Dihydroneopterin aldolase minibinder: substitution rounds on a 64-residue helical design

The target is bacterial dihydroneopterin aldolase.

Target sequence: MDKIFLRELKVETIIGFWEWERRLKQVVSIDLEIGTDARIAAACDGIAGTLNYEQLAKRLLEFVGESKYQMVETLATAVGRIVVAEFGAPWVKVSVAKPGAIPKAREVGVVIERTAADYA

Starting binder sequence: GEREQEIRDLIEVMREFKALRERVPRGYSEEEFEEKLAMRSQLYKMAQNYDDPEIKRLAREVFQ

Here is the predicted structure of the unmutated complex.
């Protein structure tokens, strides 16, 4: 399966369950892999044959930046829904990483995979 | 603006963390200790996102 990817989309958001986390924005890092058929875009050398990842990035920056989820799992699930349901992706792999939550780890996060059937 | 409010909120939380650290110098439960380590680590990362003199001063005081 051909894939479009977006790596290290940095977004300031409210994430976590601790009282102080509810008051402060933290920077999460989002990675996406999105199923596609690169032959379609290559056949016409045009944007009509591919996902509009500029619009997707803008949508995600707005959505995630305004979100206030407690769990990275919930945030990742919501991001996957946008990619599949709003942008028509057949498949997406979403990673959401939260820095510093485990002091001796660079980051901790979740990786999920979703299709349209997962949101029906 | 919103950025100025974010700076004020971070300063407030950093001051609260400093005060909490000074009130309980030892004898934390395991859960309290882990929360404080995670809080310190996350606040350190957040402080790096702002170019503000008071945040920088507090960071030197709180994370040193």
């Amino acid at each position: 399966m051909d894939k479009i990817f977006l790596r290290e989309l940095k977004v300031e958001t409210i994430i976590g369950f601790w009282e102080w986390e509810r008051r402060l924005k933290q920077v999460v890092s989002i990675d996406l892999e999105i199923g596609t058929d690169a032959r379609i875009a290559a056949a016409c050398d045009g944007i009509a044959g591919t996902l509009n990842y500029e619009q997707l990035a803008k949508r995600l920056l707005e959505f995630v930046g305004e979100s206030k989820y407690q769990m990275v799992e919930t945030l990742a699930t919501a991001v996957g829904r946008i990619v599949v349901a709003e942008f028509g992706a057949p498949w997406v792999k979403v990673s959401v990483a939260k820095p510093g939550a485990i002091p001796k780890a660079r980051e901790v996060g979740v990786v999920i995979e979703r299709t349209a059937a997962d949101y029906a | 603006g919103e950025r100025e409010q974010e700076i004020r909120d971070l300063i407030e939380v950093m001051r609260e963390f400093k005060a909490l650290r000074e009130r309980v110098p030892r004898g934390y439960s395991e859960e309290e200790f882990e929360e404080k380590l995670a809080m310190r680590s996350q606040l350190y990362k957040m402080a790096q996102n702002y170019d503000d003199p008071e945040i920088k001063r507090l960071a030197r005081e709180v994370f040193q």

Both the structures and the binding changes described here were computed with a structure prediction model; nothing was measured in the lab.

The first round took the starting design as the template and made one substitution, Met39Leu, in the binder's second helix. It is predicted to destabilize the complex by a wide margin, so the template kept Met39. In the template, Met39 packed against the target's Trp20; with Leu39 the model no longer settled on a reliable placement. Both side chains are hydrophobic, so greasiness alone cannot account for the drop. The longer, more flexible Met may simply suit the broad Trp ring better.

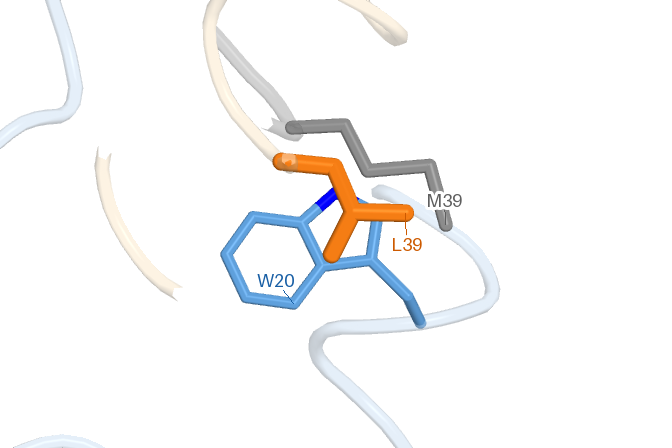
Close-up of Met39Leu with the target's Trp20; the old side chain is gray, the new one orange and the target residue blue. Each close-up shows one of several predicted models, with close polar atoms joined by dashes; only those that persist from model to model count as bonds in the text.

The next round paired Asp9Asn in the first helix with Met46Val in the second. The double variant comes out ahead in the prediction, and both changes went into the template. Asp9 had made only slight contact with the target's Arg23 and Leu24, whereas Asn9 hydrogen-bonds to the backbone of Arg23. Met46 had packed on the target's Trp20, Leu24 and Gln26; the smaller Val46 kept only Gln26. Binder Glu12 also gained a salt bridge with Arg23. The new polar contacts around Arg23 may have outweighed the lost packing, but the two substitutions were never separated, so neither can claim the gain.

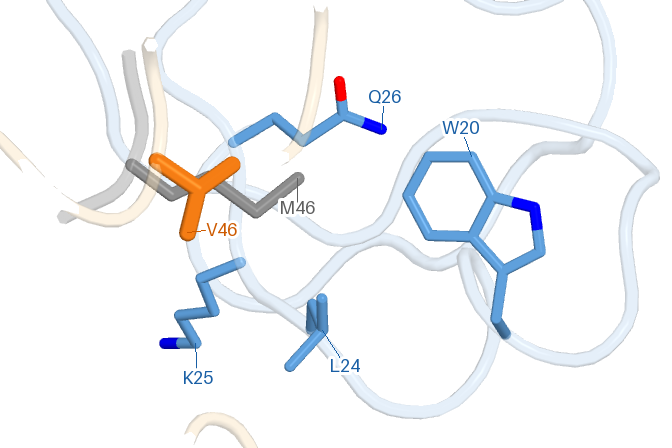
Close-up of Met46Val with the target's Trp20, Leu24, Lys25 and Gln26.

Arg40His, in the second helix, followed. Predicted binding was essentially unchanged, and Arg40 stayed in the template. Neither Arg40 nor His40 held a steady contact with the target, which fits a position where the side chain has little influence on the interface.

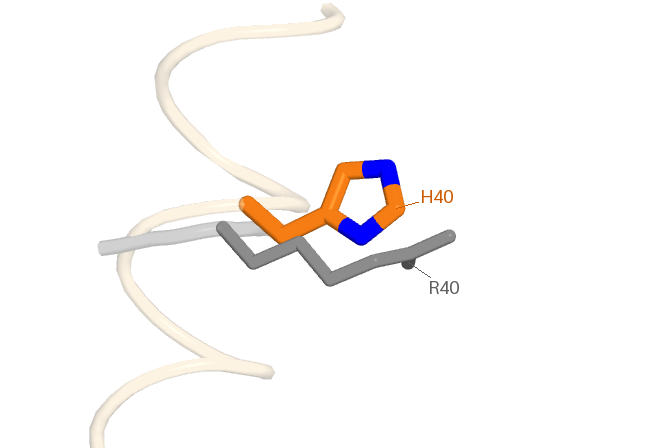
Close-up of Arg40His, with no target residue close enough to be drawn.

Lys45Tyr, also in the second helix, was tried next. It is expected to be a much weaker binder, and the template retained Lys45. That Lys only grazed the target's Pro99 and Gly100, and with Tyr45 the model gave no dependable arrangement. The lost contact was small, so it explains little by itself; a rigid aromatic ring may be harder to accommodate here than a flexible Lys.

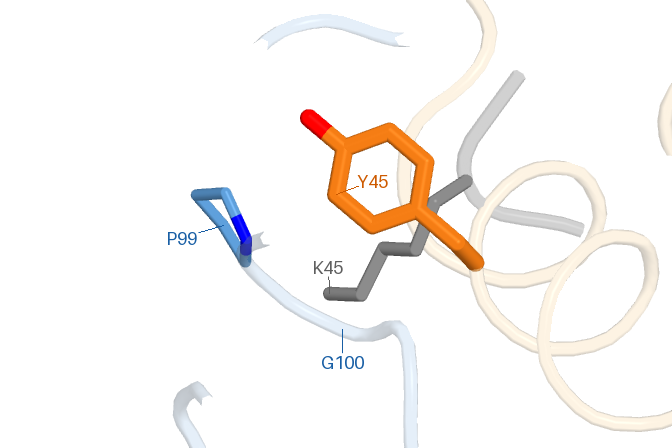
Close-up of Lys45Tyr with the target's Pro99 and Gly100.

In the following round, Leu43Phe changed a hydrophobic residue in the middle of the second helix. The variant falls far behind in the prediction, leaving Leu43 in place. Leu43 packed on the target's Trp20, but no trustworthy pose emerged for Phe43. Since Phe is hydrophobic too, its larger, flatter shape is the likelier problem.

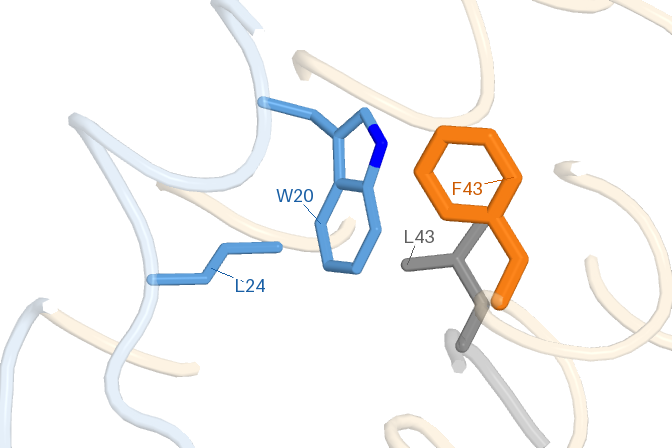
Close-up of Leu43Phe with the target's Trp20 and Leu24.

Position 39 came up again, this time as Met39Trp. This substitution is predicted to impair binding severely, and Met39 remained. The template's Met packed on the target's Trp20, while the Trp39 variant had no well-defined placement. Leu had failed here as well, so the position seems to want neither a shorter branched side chain nor a bulky aromatic one.

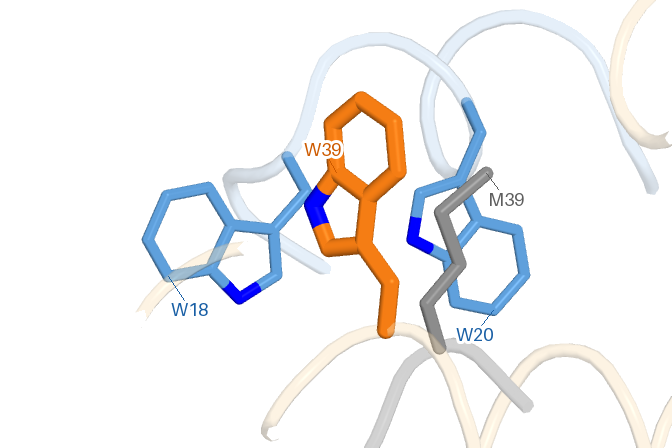
Close-up of Met39Trp with the target's Trp18 and Trp20.

Gln42Thr came next, in the second helix. It is predicted to stabilize the complex by a large margin, and Thr42 entered the template. Gln42 had packed on the target's Trp20, Gly100 and Ala101 and hydrogen-bonded to Glu21 and Gln26. Thr42 gave up those side-chain hydrogen bonds, packed on Trp20 and Gln26, and made a backbone-to-backbone hydrogen bond with Gly100. Elsewhere, binder Glu6 now packed on Lys25 and Val13 on Arg23, and Glu35 hydrogen-bonded to Trp20, while Leu43 lost its packing on Trp20. A plausible reading is that the smaller Thr let the helix sit better against the target, which would make up for fewer side-chain hydrogen bonds.

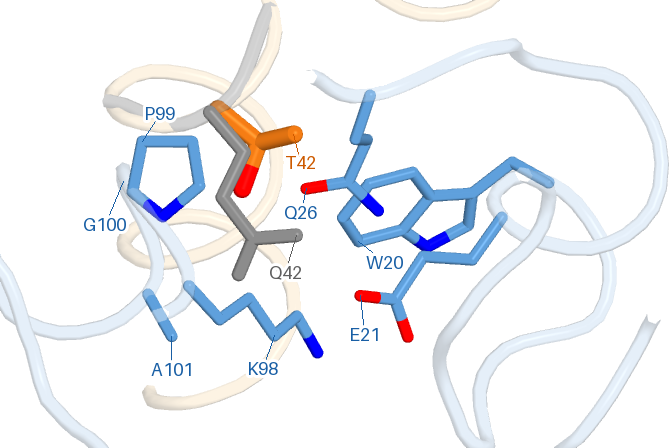
Close-up of Gln42Thr with the target's Trp20, Glu21, Gln26, Lys98, Pro99, Gly100 and Ala101.

Another round combined Arg3Asn in the first helix with Leu37His in the second. Together they come out behind in the prediction, so neither was kept. Arg3 formed a salt bridge with the target's Glu12, and uncharged Asn3 made no steady contact. Residue 37 grazed the target's Pro103 both as Leu and as His. Losing the charge pair is the more visible change, though the round does not isolate it.

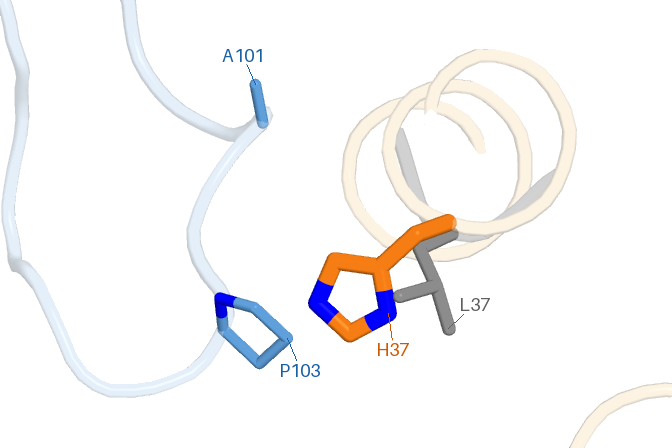
Close-up of Leu37His with the target's Ala101 and Pro103.

Lys45Tyr was then repeated, now on a template carrying Asn9, Thr42 and Val46. Again it is expected to be a far weaker binder, and Lys45 stayed. The Lys still made only light contact with the target's Pro99 and Gly100, and the Tyr45 variant still lacked a reliable pose. The changed surroundings did not make room for the aromatic ring, which suggests that the difficulty belongs to the position.

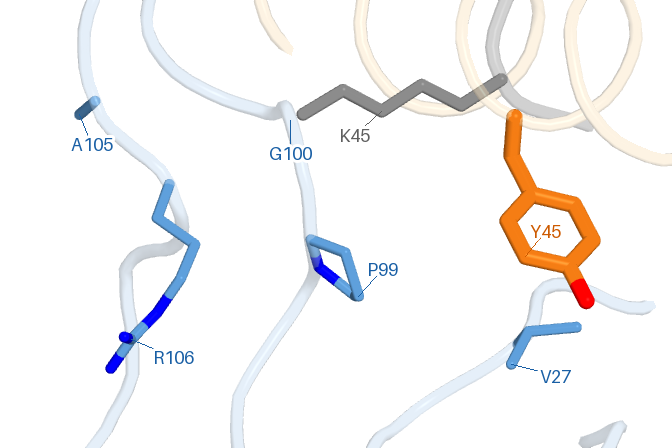
Close-up of Lys45Tyr with the target's Val27, Pro99, Gly100, Ala105 and Arg106.

The next pair was Glu16Lys in the first helix and Val46Leu in the second. The combination is predicted to destabilize the complex strongly, and the template was left alone. Glu16 held a salt bridge with the target's Arg23, despite lying near the like-charged Glu19; Val46 packed on Gln26. The model offered no confident placement for the variant. Lys16 would set positive charge against Arg23, a likely source of trouble, but Val46Leu could have contributed.

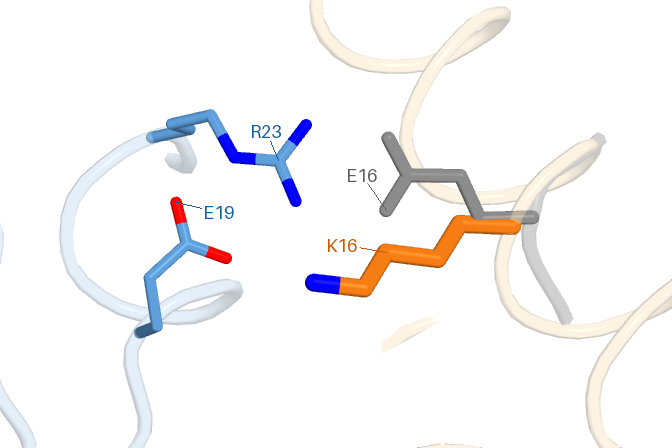
Close-up of Glu16Lys laid onto the earlier design's pose, with the target's Glu19 and Arg23.

Glu6Tyr in the first helix and Asn49Glu near the end of the second were tried together. Predicted binding was badly impaired, and both original residues were retained. Glu6 packed on the target's Lys25, although it also sat near the acidic Glu12, and Asn49 only brushed Val27. The variant's pose was unreliable. Tyr6 removes a negative charge beside Lys25, which may have hurt, but the effect of Asn49Glu cannot be subtracted.

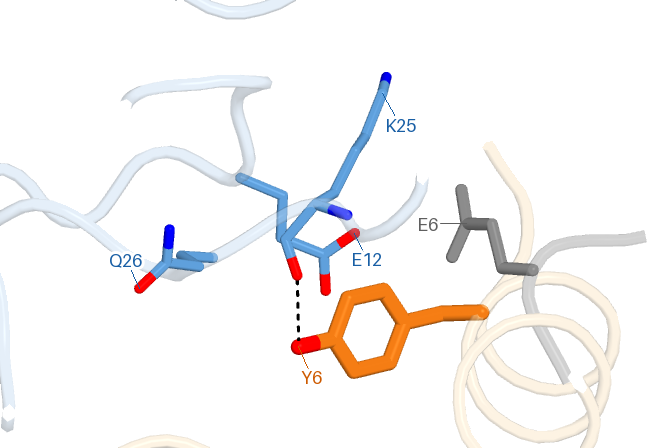
Close-up of Glu6Tyr with the target's Glu12, Lys25 and Gln26.

Position 43 returned with Leu43Trp. The variant is expected to bind much more weakly, so Leu43 stayed. By now Leu43 made only slight contact with the target's Leu24, and Trp43 gave no settled pose. As with Phe earlier, the extra aromatic bulk is the probable obstacle.

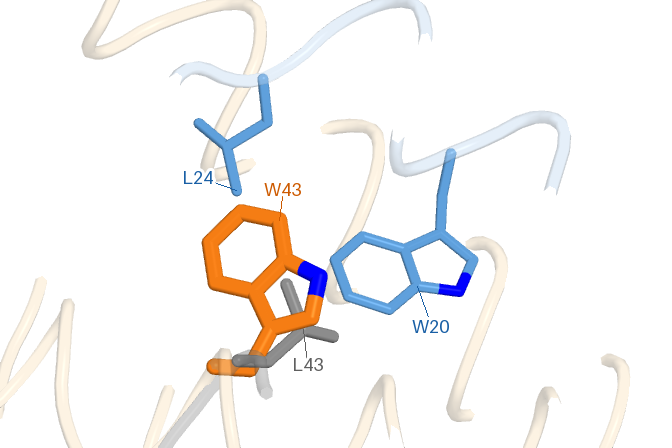
Close-up of Leu43Trp with the target's Trp20 and Leu24.

Phe17Tyr, in the first helix, added a hydroxyl group to an aromatic ring. It comes out ahead in the prediction, and Tyr17 joined the template. Neither Phe17 nor Tyr17 had a steady contact with the target. Binder Ala38 gained packing on Trp20, but the contacts do not show how residue 17 would bring about the improvement.

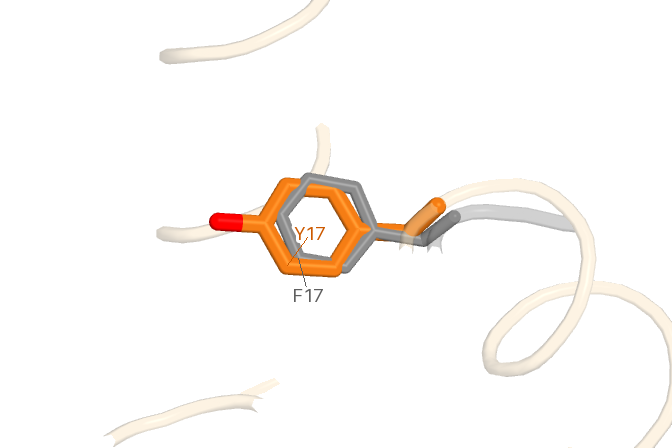
Close-up of Phe17Tyr, with no target residue close enough to be drawn.

Val13Trp, also in the first helix, was next. The complex is predicted to be greatly destabilized, and Val13 remained. Val13 packed on the target's Trp20, Arg23 and Leu24; Trp13 packed on Glu19, Trp20 and Leu24 instead. Binder Glu16 lost its salt bridge with Arg23, and Ala38 its packing on Trp20. The large ring probably displaced neighboring contacts that the compact Val had allowed.

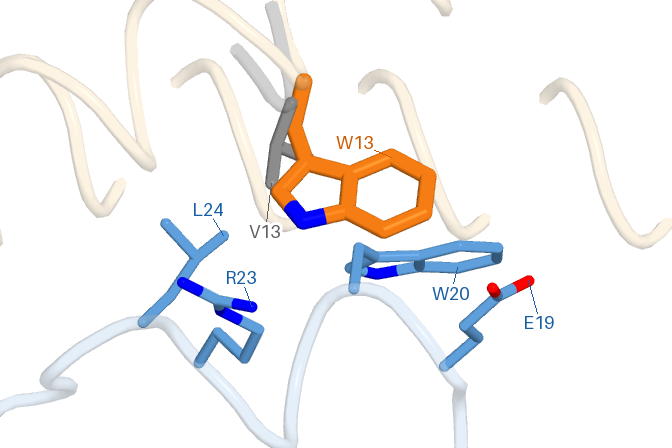
Close-up of Val13Trp with the target's Glu19, Trp20, Arg23 and Leu24.

A second aromatic, Val13Phe, was placed at the same position. It too falls far behind in the prediction, and the template was unchanged. Phe13 still packed on the target's Trp20 and Arg23 but lost Leu24. Binder Leu10 also came away from Leu24 and Ala38 from Trp20, while Val46 picked up Leu24. Here the Glu16 salt bridge with Arg23 survived, so its loss cannot be the whole story for aromatics at 13; excess size remains the simpler inference.

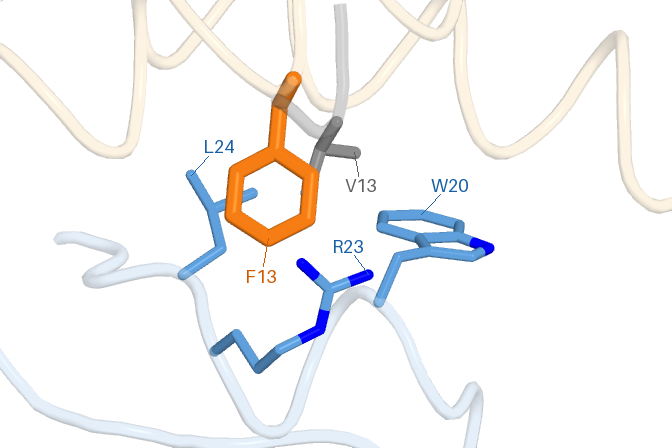
Close-up of Val13Phe with the target's Trp20, Arg23 and Leu24.

Glu12Tyr then altered an acidic residue in the first helix. This substitution is predicted to impair binding heavily, and Glu12 was kept. Glu12 formed a salt bridge with the target's Arg23, which Tyr12 replaced with packing alone. Binder Glu16 lost its own salt bridge with Arg23, and Ala38 left Trp20. Tyr carries no negative charge to pair with Arg23, the likeliest reason for the drop.

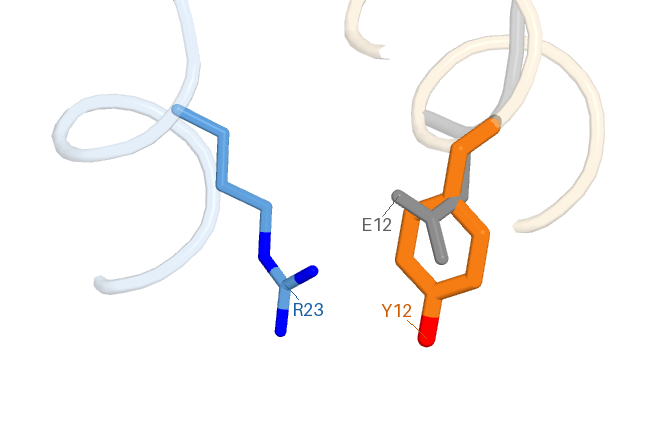
Close-up of Glu12Tyr with the target's Arg23.

Tyr44Arg, in the second helix, left predicted binding about where it was, and Tyr44 stayed. Neither side chain held a steady contact with the target. Ala38 lost its packing on Trp20 without a noticeable penalty, so that contact appears to matter little on its own.

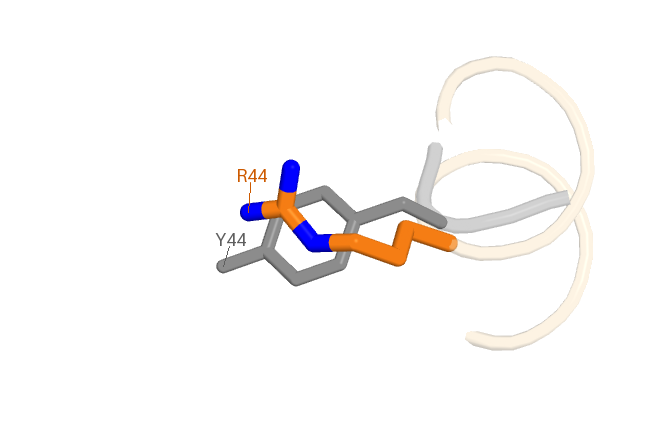
Close-up of Tyr44Arg, with no target residue close enough to be drawn.

Glu6Asp and Val13Ile, both in the first helix, were tested together. The pair was predicted to be on a par with the template, which was not updated. Asp6 lost both the packing and the salt bridge that Glu6 made with the target's Lys25, perhaps because Asp is shorter. Ile13 kept Val13's packing on Trp20, Arg23 and Leu24. Around them, Leu10 and Ala38 lost packing, whereas Leu43 gained Leu24, Lys45 gained Gly100, and Thr42 made a backbone-to-backbone hydrogen bond with Gly100. Gains and losses may have balanced, but the pair hides any separate effects.

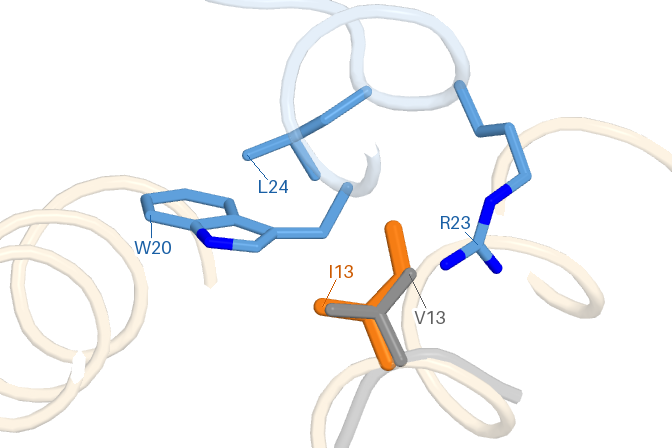
Close-up of Val13Ile with the target's Trp20, Arg23 and Leu24.

Tyr50Leu changed a loop residue just after the second helix. It is expected to be a much weaker binder, and Tyr50 was retained. Tyr50 only skimmed the target's Lys25, and Leu50 made no steady contact. Binder Glu6 also lost its salt bridge with Lys25, and Ala38 its packing on Trp20. These losses look modest beside so large a predicted drop, so the contacts explain it only in part.

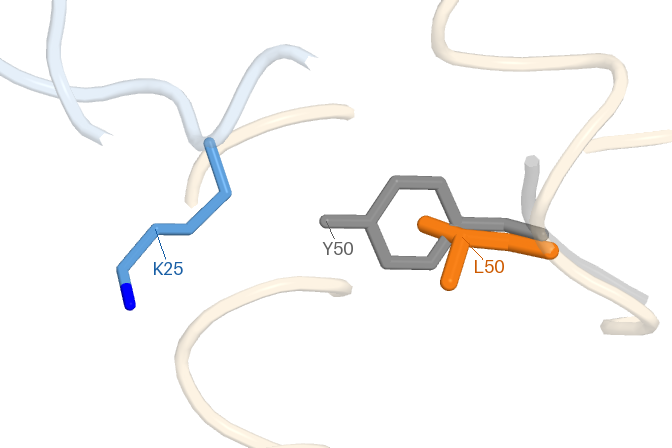
Close-up of Tyr50Leu with the target's Lys25.

The best design overall is the template from the Phe17Tyr round, carrying Asp9Asn/Phe17Tyr/Gln42Thr/Met46Val. It is predicted to be a far stronger binder than the starting design.

Final binder sequence: GEREQEIRNLIEVMREYKALRERVPRGYSEEEFEEKLAMRSTLYKVAQNYDDPEIKRLAREVFQ

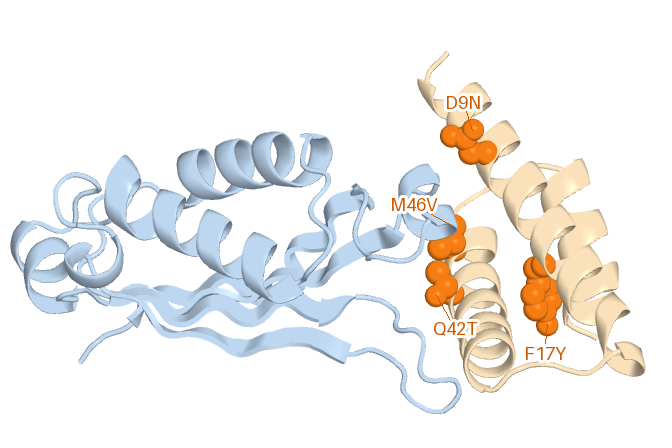
The whole final complex, with the target pale blue, the binder pale orange and the side chains that differ from the start shown as orange spheres.

Taken together, the predictions favor a binder that matches this target's charges and keeps its hydrophobic side chains compact. The target's Arg23 calls for acidic partners: Glu12 is the clearest case, while the evidence for Glu16 is clouded by a simultaneous change. Lys25 is met by Glu2 and Glu6, though Glu2 was never varied and position 6 changed only in company; Tyr there accompanied a large loss, Asp none. Arg3 pairs with the target's Glu12 and seems worth keeping, with the same caution.

Around Trp20, the predictions favor Met at 39, where Leu and Trp both failed, and Thr rather than Gln at 42. Position 13 suits Val, probably tolerates Ile, and should not be given Phe or Trp. Leu43 should likewise not become aromatic, nor Lys45 become Tyr. Tyr50 is best left alone, and Tyr is favored over Phe at 17, for reasons the contacts leave unclear. Asn9 and Val46 are favored as a pair. Positions 40 and 44 had no steady target contacts and accepted the single changes tried, so they look like the freest places for further variation.